# A nanobody against an Enterococcus immunoglobulin-like domain

The surface that our nanobody came to cover was a patch of strands and loops on an immunoglobulin-like domain-containing protein from Enterococcus. It mixed aromatic and aliphatic side chains with charges of both signs. Every structure and binding outcome here was computed, and none was measured.

The target: MYNGVESVVTEKEYTAIIEAKILTVDEYVPGTSTWVTGTYQGTLVEKVGLYINGEHIYSVPIDQADPPNFKYYRKGLLATDVVKVYIADKDDKELDQADVPIKQE

The starting nanobody: QVQLVESGGGLVQAGDSLRLSCAASGRTDDIVYMGWFRQAPGKERERVASIYLPEGSTDYADSVKGRFTISRDNAKRTLYLQMNTLKPEDTAVYYCAADDQYRGMYWGQGTQVTVSS

Numbering ran sequentially along each chain, with no antibody scheme. Each mutant was built on the current lead, the best design so far, and compared with it. We began with a nanobody that the model could not place reliably on the target.

## Tyr52 to Ile, Glu55 to Asp, Thr58 to Asn, Asp99 to Tyr

According to the model, these replacements, three in CDR2 and one in CDR3, likely diminished binding. Neither design had a dependable placement, so contacts could not explain why.

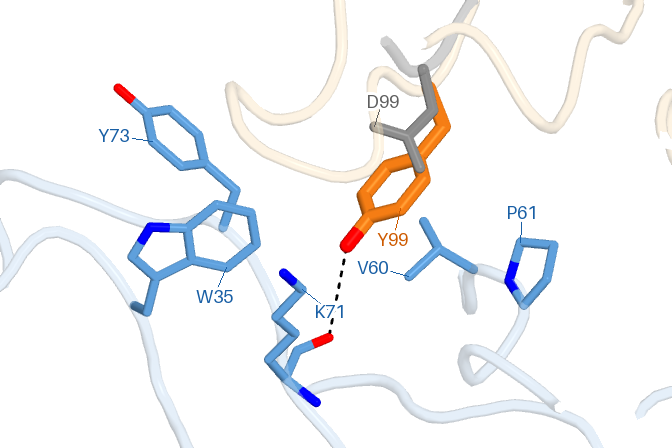
Asp99 to Tyr near target Trp35, Val60 and Tyr73, with the old binder laid onto the new pose (old side chain gray, new orange, target blue). Only one of the repeated predictions is pictured each time, with dashes for its possible hydrogen bonds; the text goes by what most predictions agree on, which may be fewer bonds.

## Gln101 to Glu

Against the current lead, this CDR3 replacement was roughly a tie in predicted binding. It added a negative charge, but the placement stayed uncertain, and we kept the starting design.

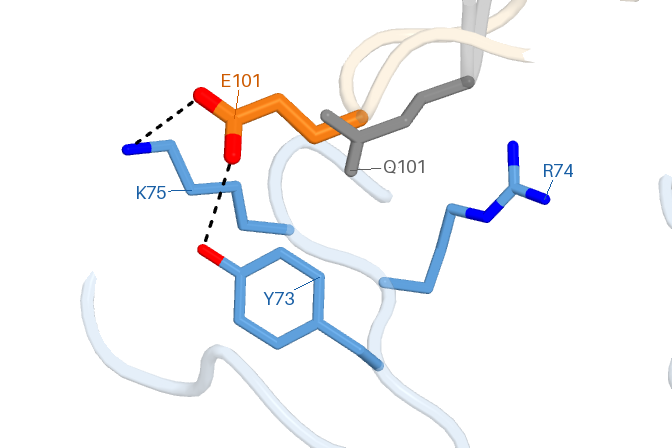
Gln101 to Glu, with target Tyr73, Arg74 and Lys75.

## Tyr33 to Arg

This CDR1 replacement made for a worse predicted binder. An aromatic ring gave way to a flexible cation, again with no trustworthy contacts to interpret.

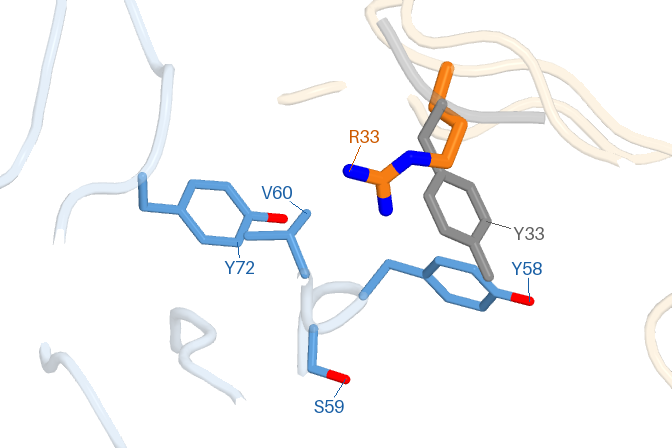
Tyr33 to Arg, with target Tyr58, Val60 and Tyr72.

## Glu55 to Gln, Ser57 to Phe, Asp99 to Glu, Met105 to Trp

The computed outcome was strongly positive for binding, and this mutant became the current lead. We now had a well-defined complex. In CDR2, Gln55 rested against target Trp35 and Lys71, and Phe57 against target Pro61 and Asp63. In CDR3, Glu99 formed a salt bridge with target Arg74 and both touched and hydrogen-bonded to target Tyr58, which Trp105 also contacted.

The larger rings plausibly buried more surface, and glutamate reached one carbon farther than aspartate. Since all four arrived together, none could take the credit alone.

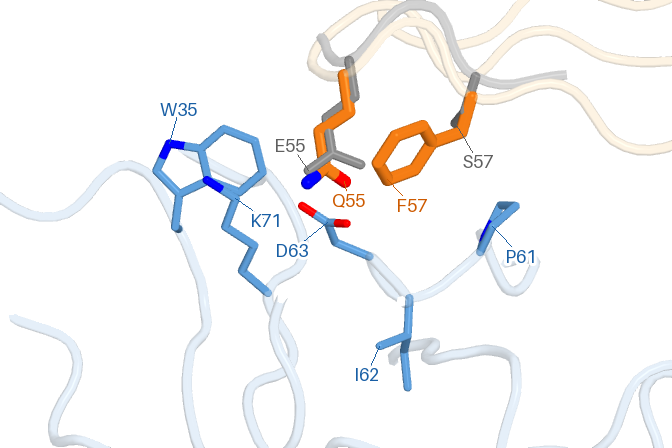
Glu55 to Gln and Ser57 to Phe, with target Trp35, Pro61, Asp63 and Lys71.

## Tyr52 to Asn

This CDR2 replacement probably left the nanobody binding more tightly, by the model's estimate, and we carried it forward. Tyr52 had lain against target Val60 and hydrogen-bonded to the backbone of target Tyr73. Asn52 kept only the Val60 contact, and the binder's Gln55 lost touch with target Lys71. Those losses did not explain the gain, though a smaller side chain may have fitted more comfortably.

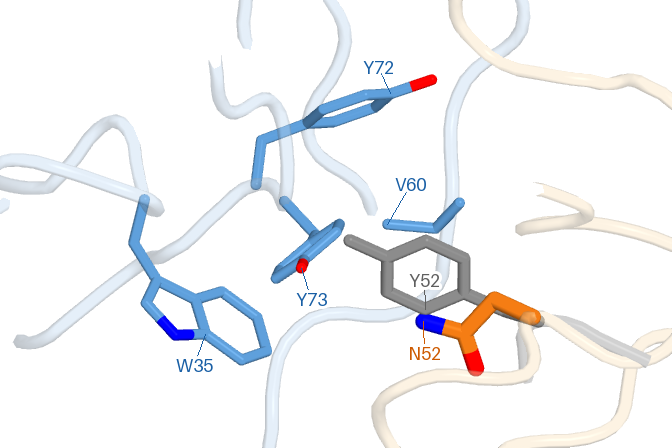
Tyr52 to Asn, with target Trp35, Val60 and Tyr73.

## Pro54 to Phe

The model said this CDR2 replacement likely diminished binding severely. Pro54 had nestled against target Trp35 and Tyr73, whereas the mutant could not be placed reliably. Phenylalanine may have been too bulky, or the loop may have needed proline's rigidity.

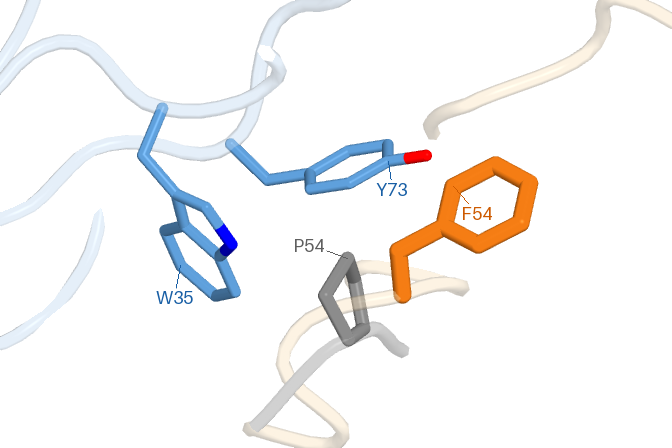
Pro54 to Phe, with target Trp35 and Tyr73.

## Glu99 to Leu

In predicted binding, the current lead held a large advantage over this CDR3 mutant. Leucine could supply neither the salt bridge to target Arg74 nor the hydrogen bond to target Tyr58, and the defined complex was lost. This suggested that glutamate's polar interactions mattered.

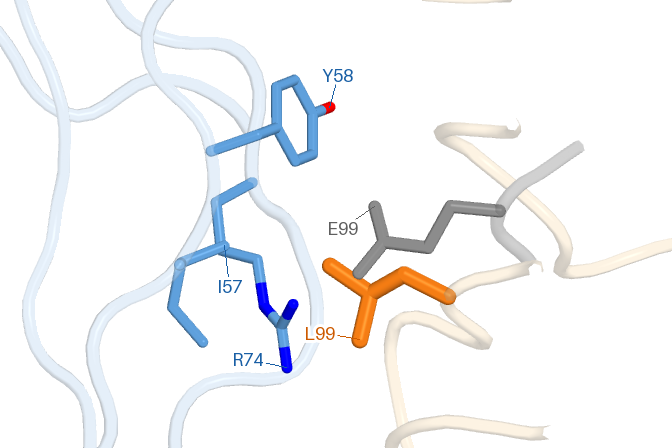
Glu99 to Leu, with target Ile57, Tyr58 and Arg74.

## Thr58 to Ile

This CDR2 replacement made for a far worse predicted binder, with no settled position on the target. Thr58 had only grazed target Pro61, so contacts gave little explanation. Its hydroxyl may have helped support the nanobody's own structure.

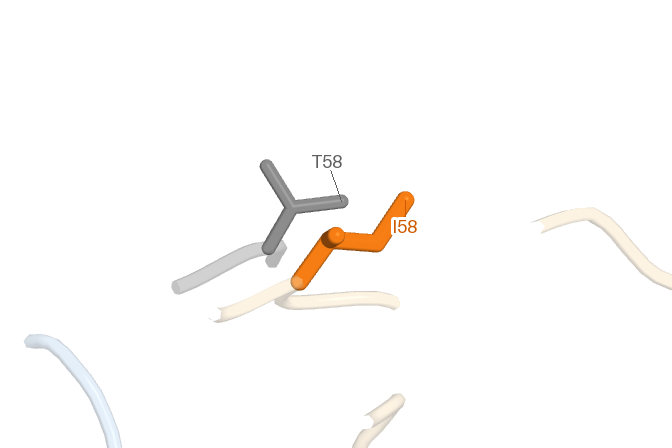
Thr58 to Ile, with no target residue close enough to be drawn.

## Asp30 to Lys, Asn52 to Thr, Glu99 to His, Tyr102 to Met

The computed outcome was strongly negative for binding, and the placement became uncertain. Asp30 in CDR1 and Tyr102 in CDR3 had merely brushed target Lys75, with Tyr102 also skimming Gly76, while Asn52 had touched target Val60. Losing Glu99's salt bridge was a natural suspect, given the leucine result, but was not isolated here.

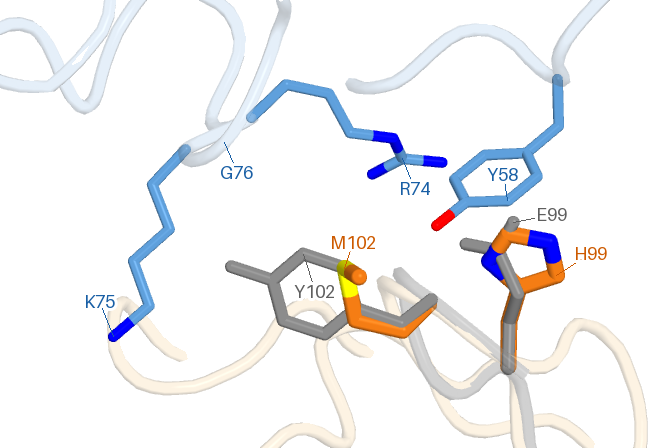
Glu99 to His and Tyr102 to Met, laid onto the earlier design's pose, with target Tyr58, Arg74 and Lys75.

## Asp30 to Asn, Tyr33 to Phe, Asp59 to Ile, Tyr102 to Trp

This set probably left the nanobody binding much less tightly, and the model could no longer position it. Tyr33 had leaned on target Tyr58. Asp59, in CDR2, had formed a salt bridge with target Lys47, despite lying near the like-charged target Asp92. Removing that bridge or Tyr33's hydroxyl might have hurt, as might the two peripheral replacements.

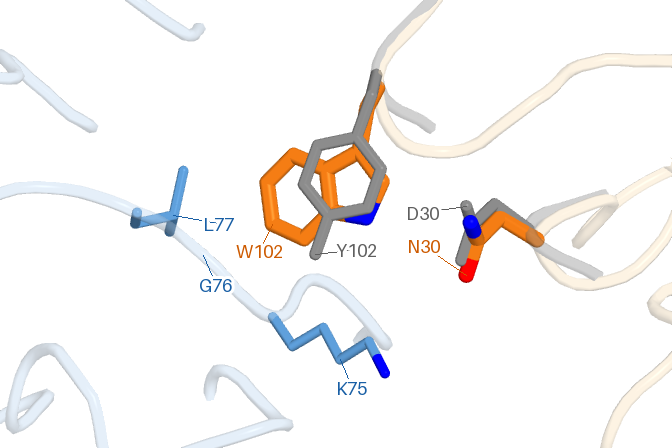
Tyr102 to Trp and Asp30 to Asn, laid onto the earlier design's pose, with target Lys75, Gly76 and Leu77.

## Asp30 to Glu, Tyr33 to Ser, Phe57 to Tyr, Gln101 to Asp

From what the model said, these likely diminished binding greatly, leaving no dependable complex. Serine removed the ring that had met target Tyr58, and tyrosine added a hydroxyl to the ring beside target Pro61 and Asp63. Aspartate shortened residue 101, which had touched target Arg74 and hydrogen-bonded to the backbone of Lys75. We could not apportion the loss.

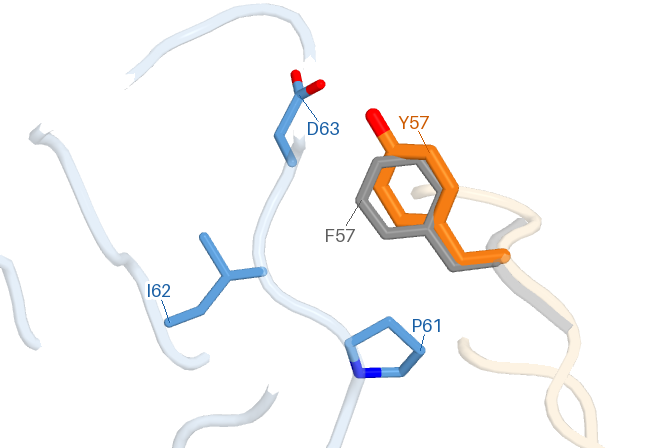
Phe57 to Tyr, laid onto the earlier design's pose, with target Pro61, Ile62 and Asp63.

## Val32 to Ala, Pro54 to Val, Phe57 to Arg, Gln101 to Ala

The predicted advantage went to the current lead by a wide margin, and the mutant's placement was unreliable. All four original residues had touched the target, including CDR1's Val32 against target Tyr73. Trimming two side chains, removing the proline and exchanging a ring for a charge plausibly disturbed several contacts at once.

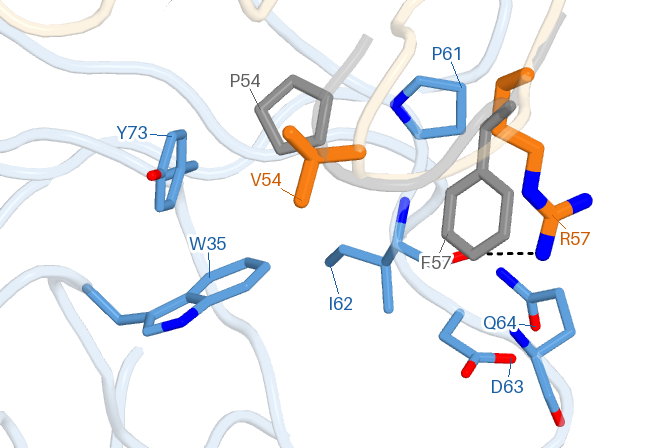
Phe57 to Arg and Pro54 to Val, with target Trp35, Pro61, Asp63 and Tyr73.

## Gln101 to Glu, on the current lead

Here this replacement made for a better predicted binder, and we kept it. Glutamine's contacts with target Arg74 and the Lys75 backbone gave way to a hydrogen bond with target Tyr73 and a salt bridge with Lys75. The gain came even though the binder's Arg103 now sat near the positive Arg74. The same replacement had made little difference earlier, perhaps because a charge could help only once the loop was held near a partner.

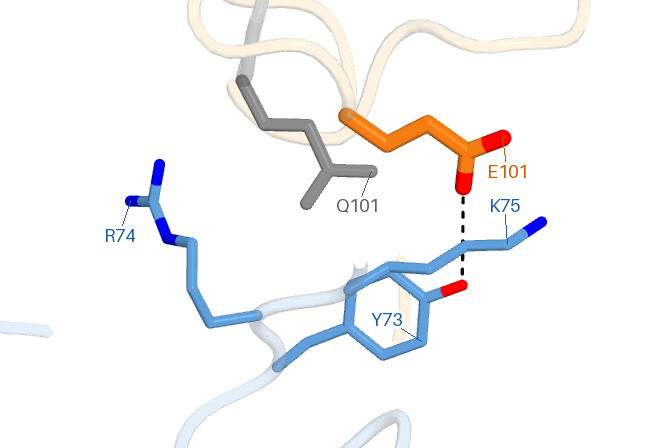
Gln101 to Glu, with target Tyr73, Arg74 and Lys75.

## Gln55 to Tyr

For this CDR2 replacement, the computed outcome was strongly negative for binding. Gln55 had rested on target Trp35, but with tyrosine the model found no convincing arrangement. The rigid ring may have fitted poorly where a slender amide had sat.

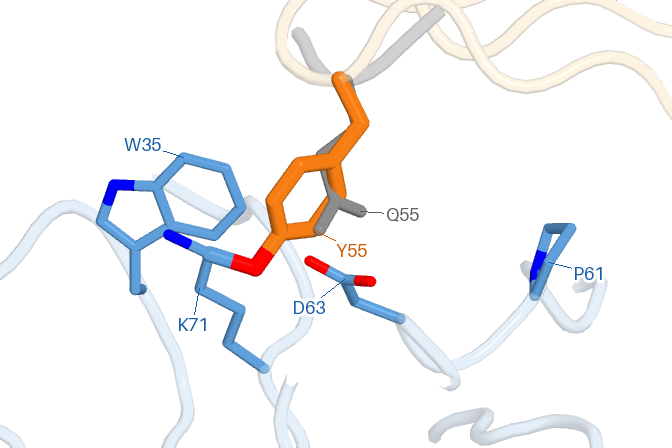
Gln55 to Tyr, with target Trp35, Pro61 and Lys71.

## Val32 to Phe, Tyr33 to Ser, Asp59 to Thr, Arg103 to Gly

These probably left the nanobody binding far less tightly, with no clear placement in the model. Phenylalanine may have crowded target Tyr73, while serine and threonine gave up the ring against target Tyr58 and the bridge to target Lys47. Arg103, in CDR3, had touched target Ile52, and any relief from removing its charge near Arg74 was evidently insufficient.

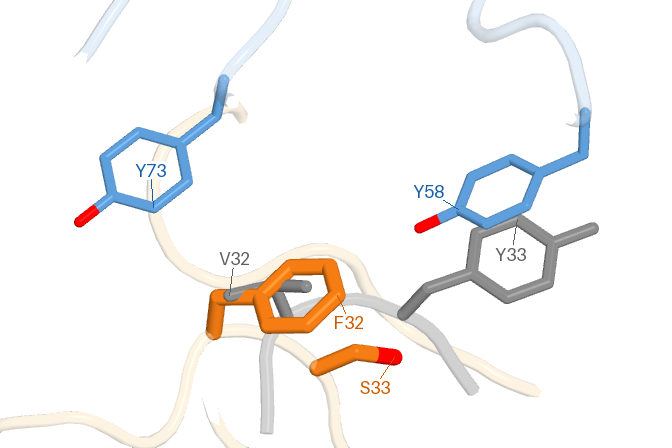
Val32 to Phe and Tyr33 to Ser, with target Tyr58 and Tyr73.

## Asp29 to Glu, Asp30 to Gly, Val32 to Ile, Tyr102 to Val

According to the model, these likely enhanced binding, and we adopted all four. Positions 29 and 30 in CDR1 and 102 in CDR3 had no consistent target contact in either design. Ile32 retained valine's contact with target Tyr73, and the binder's Arg103 no longer sat close to target Arg74. A fuller fit or less repulsion could have helped, but no replacement was isolated.

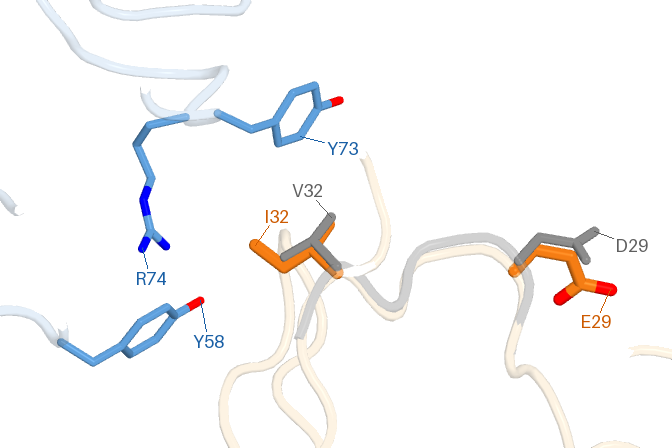
Val32 to Ile and Asp29 to Glu, with target Tyr58, Tyr73 and Arg74.

## What this target wanted from a binder

That last mutant was the best overall, with a well-defined interface and far better predicted binding than the start.

Its sequence: QVQLVESGGGLVQAGDSLRLSCAASGRTEGIIYMGWFRQAPGKERERVASINLPQGFTDYADSVKGRFTISRDNAKRTLYLQMNTLKPEDTAVYYCAAEDEVRGWYWGQGTQVTVSS

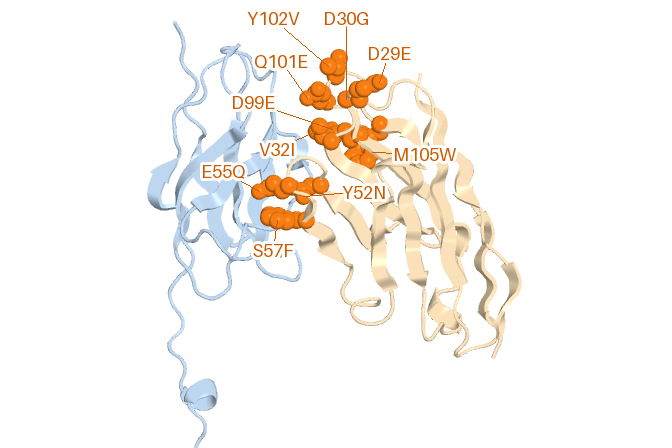
The final complex, with the target pale blue, the binder pale orange and side chains that differed from the start as orange spheres.

The predictions favored snug contact with the target's exposed rings. The binder's Tyr33 and Trp105 met Tyr58, Ile32 and Pro54 met Tyr73, Pro54 and Gln55 met Trp35, and Phe57 met Pro61. Against target Val60, the compact Asn52 did better than tyrosine.

They also favored acids facing the target's basic residues. The binder's Glu99 bridged to Arg74 and hydrogen-bonded to Tyr58, and Asp59 bridged to Lys47. Glu101 hydrogen-bonded to Tyr73 and lay against Lys75, though no longer as a salt bridge. The framework's Arg47 added a bridge to target Asp92.

The clearest things to avoid, each a large predicted loss on its own, were phenylalanine at binder position 54, tyrosine at 55, isoleucine at 58 and leucine at 99. Every mutant that altered Tyr33 or Asp59 also fared worse, although mostly alongside other replacements.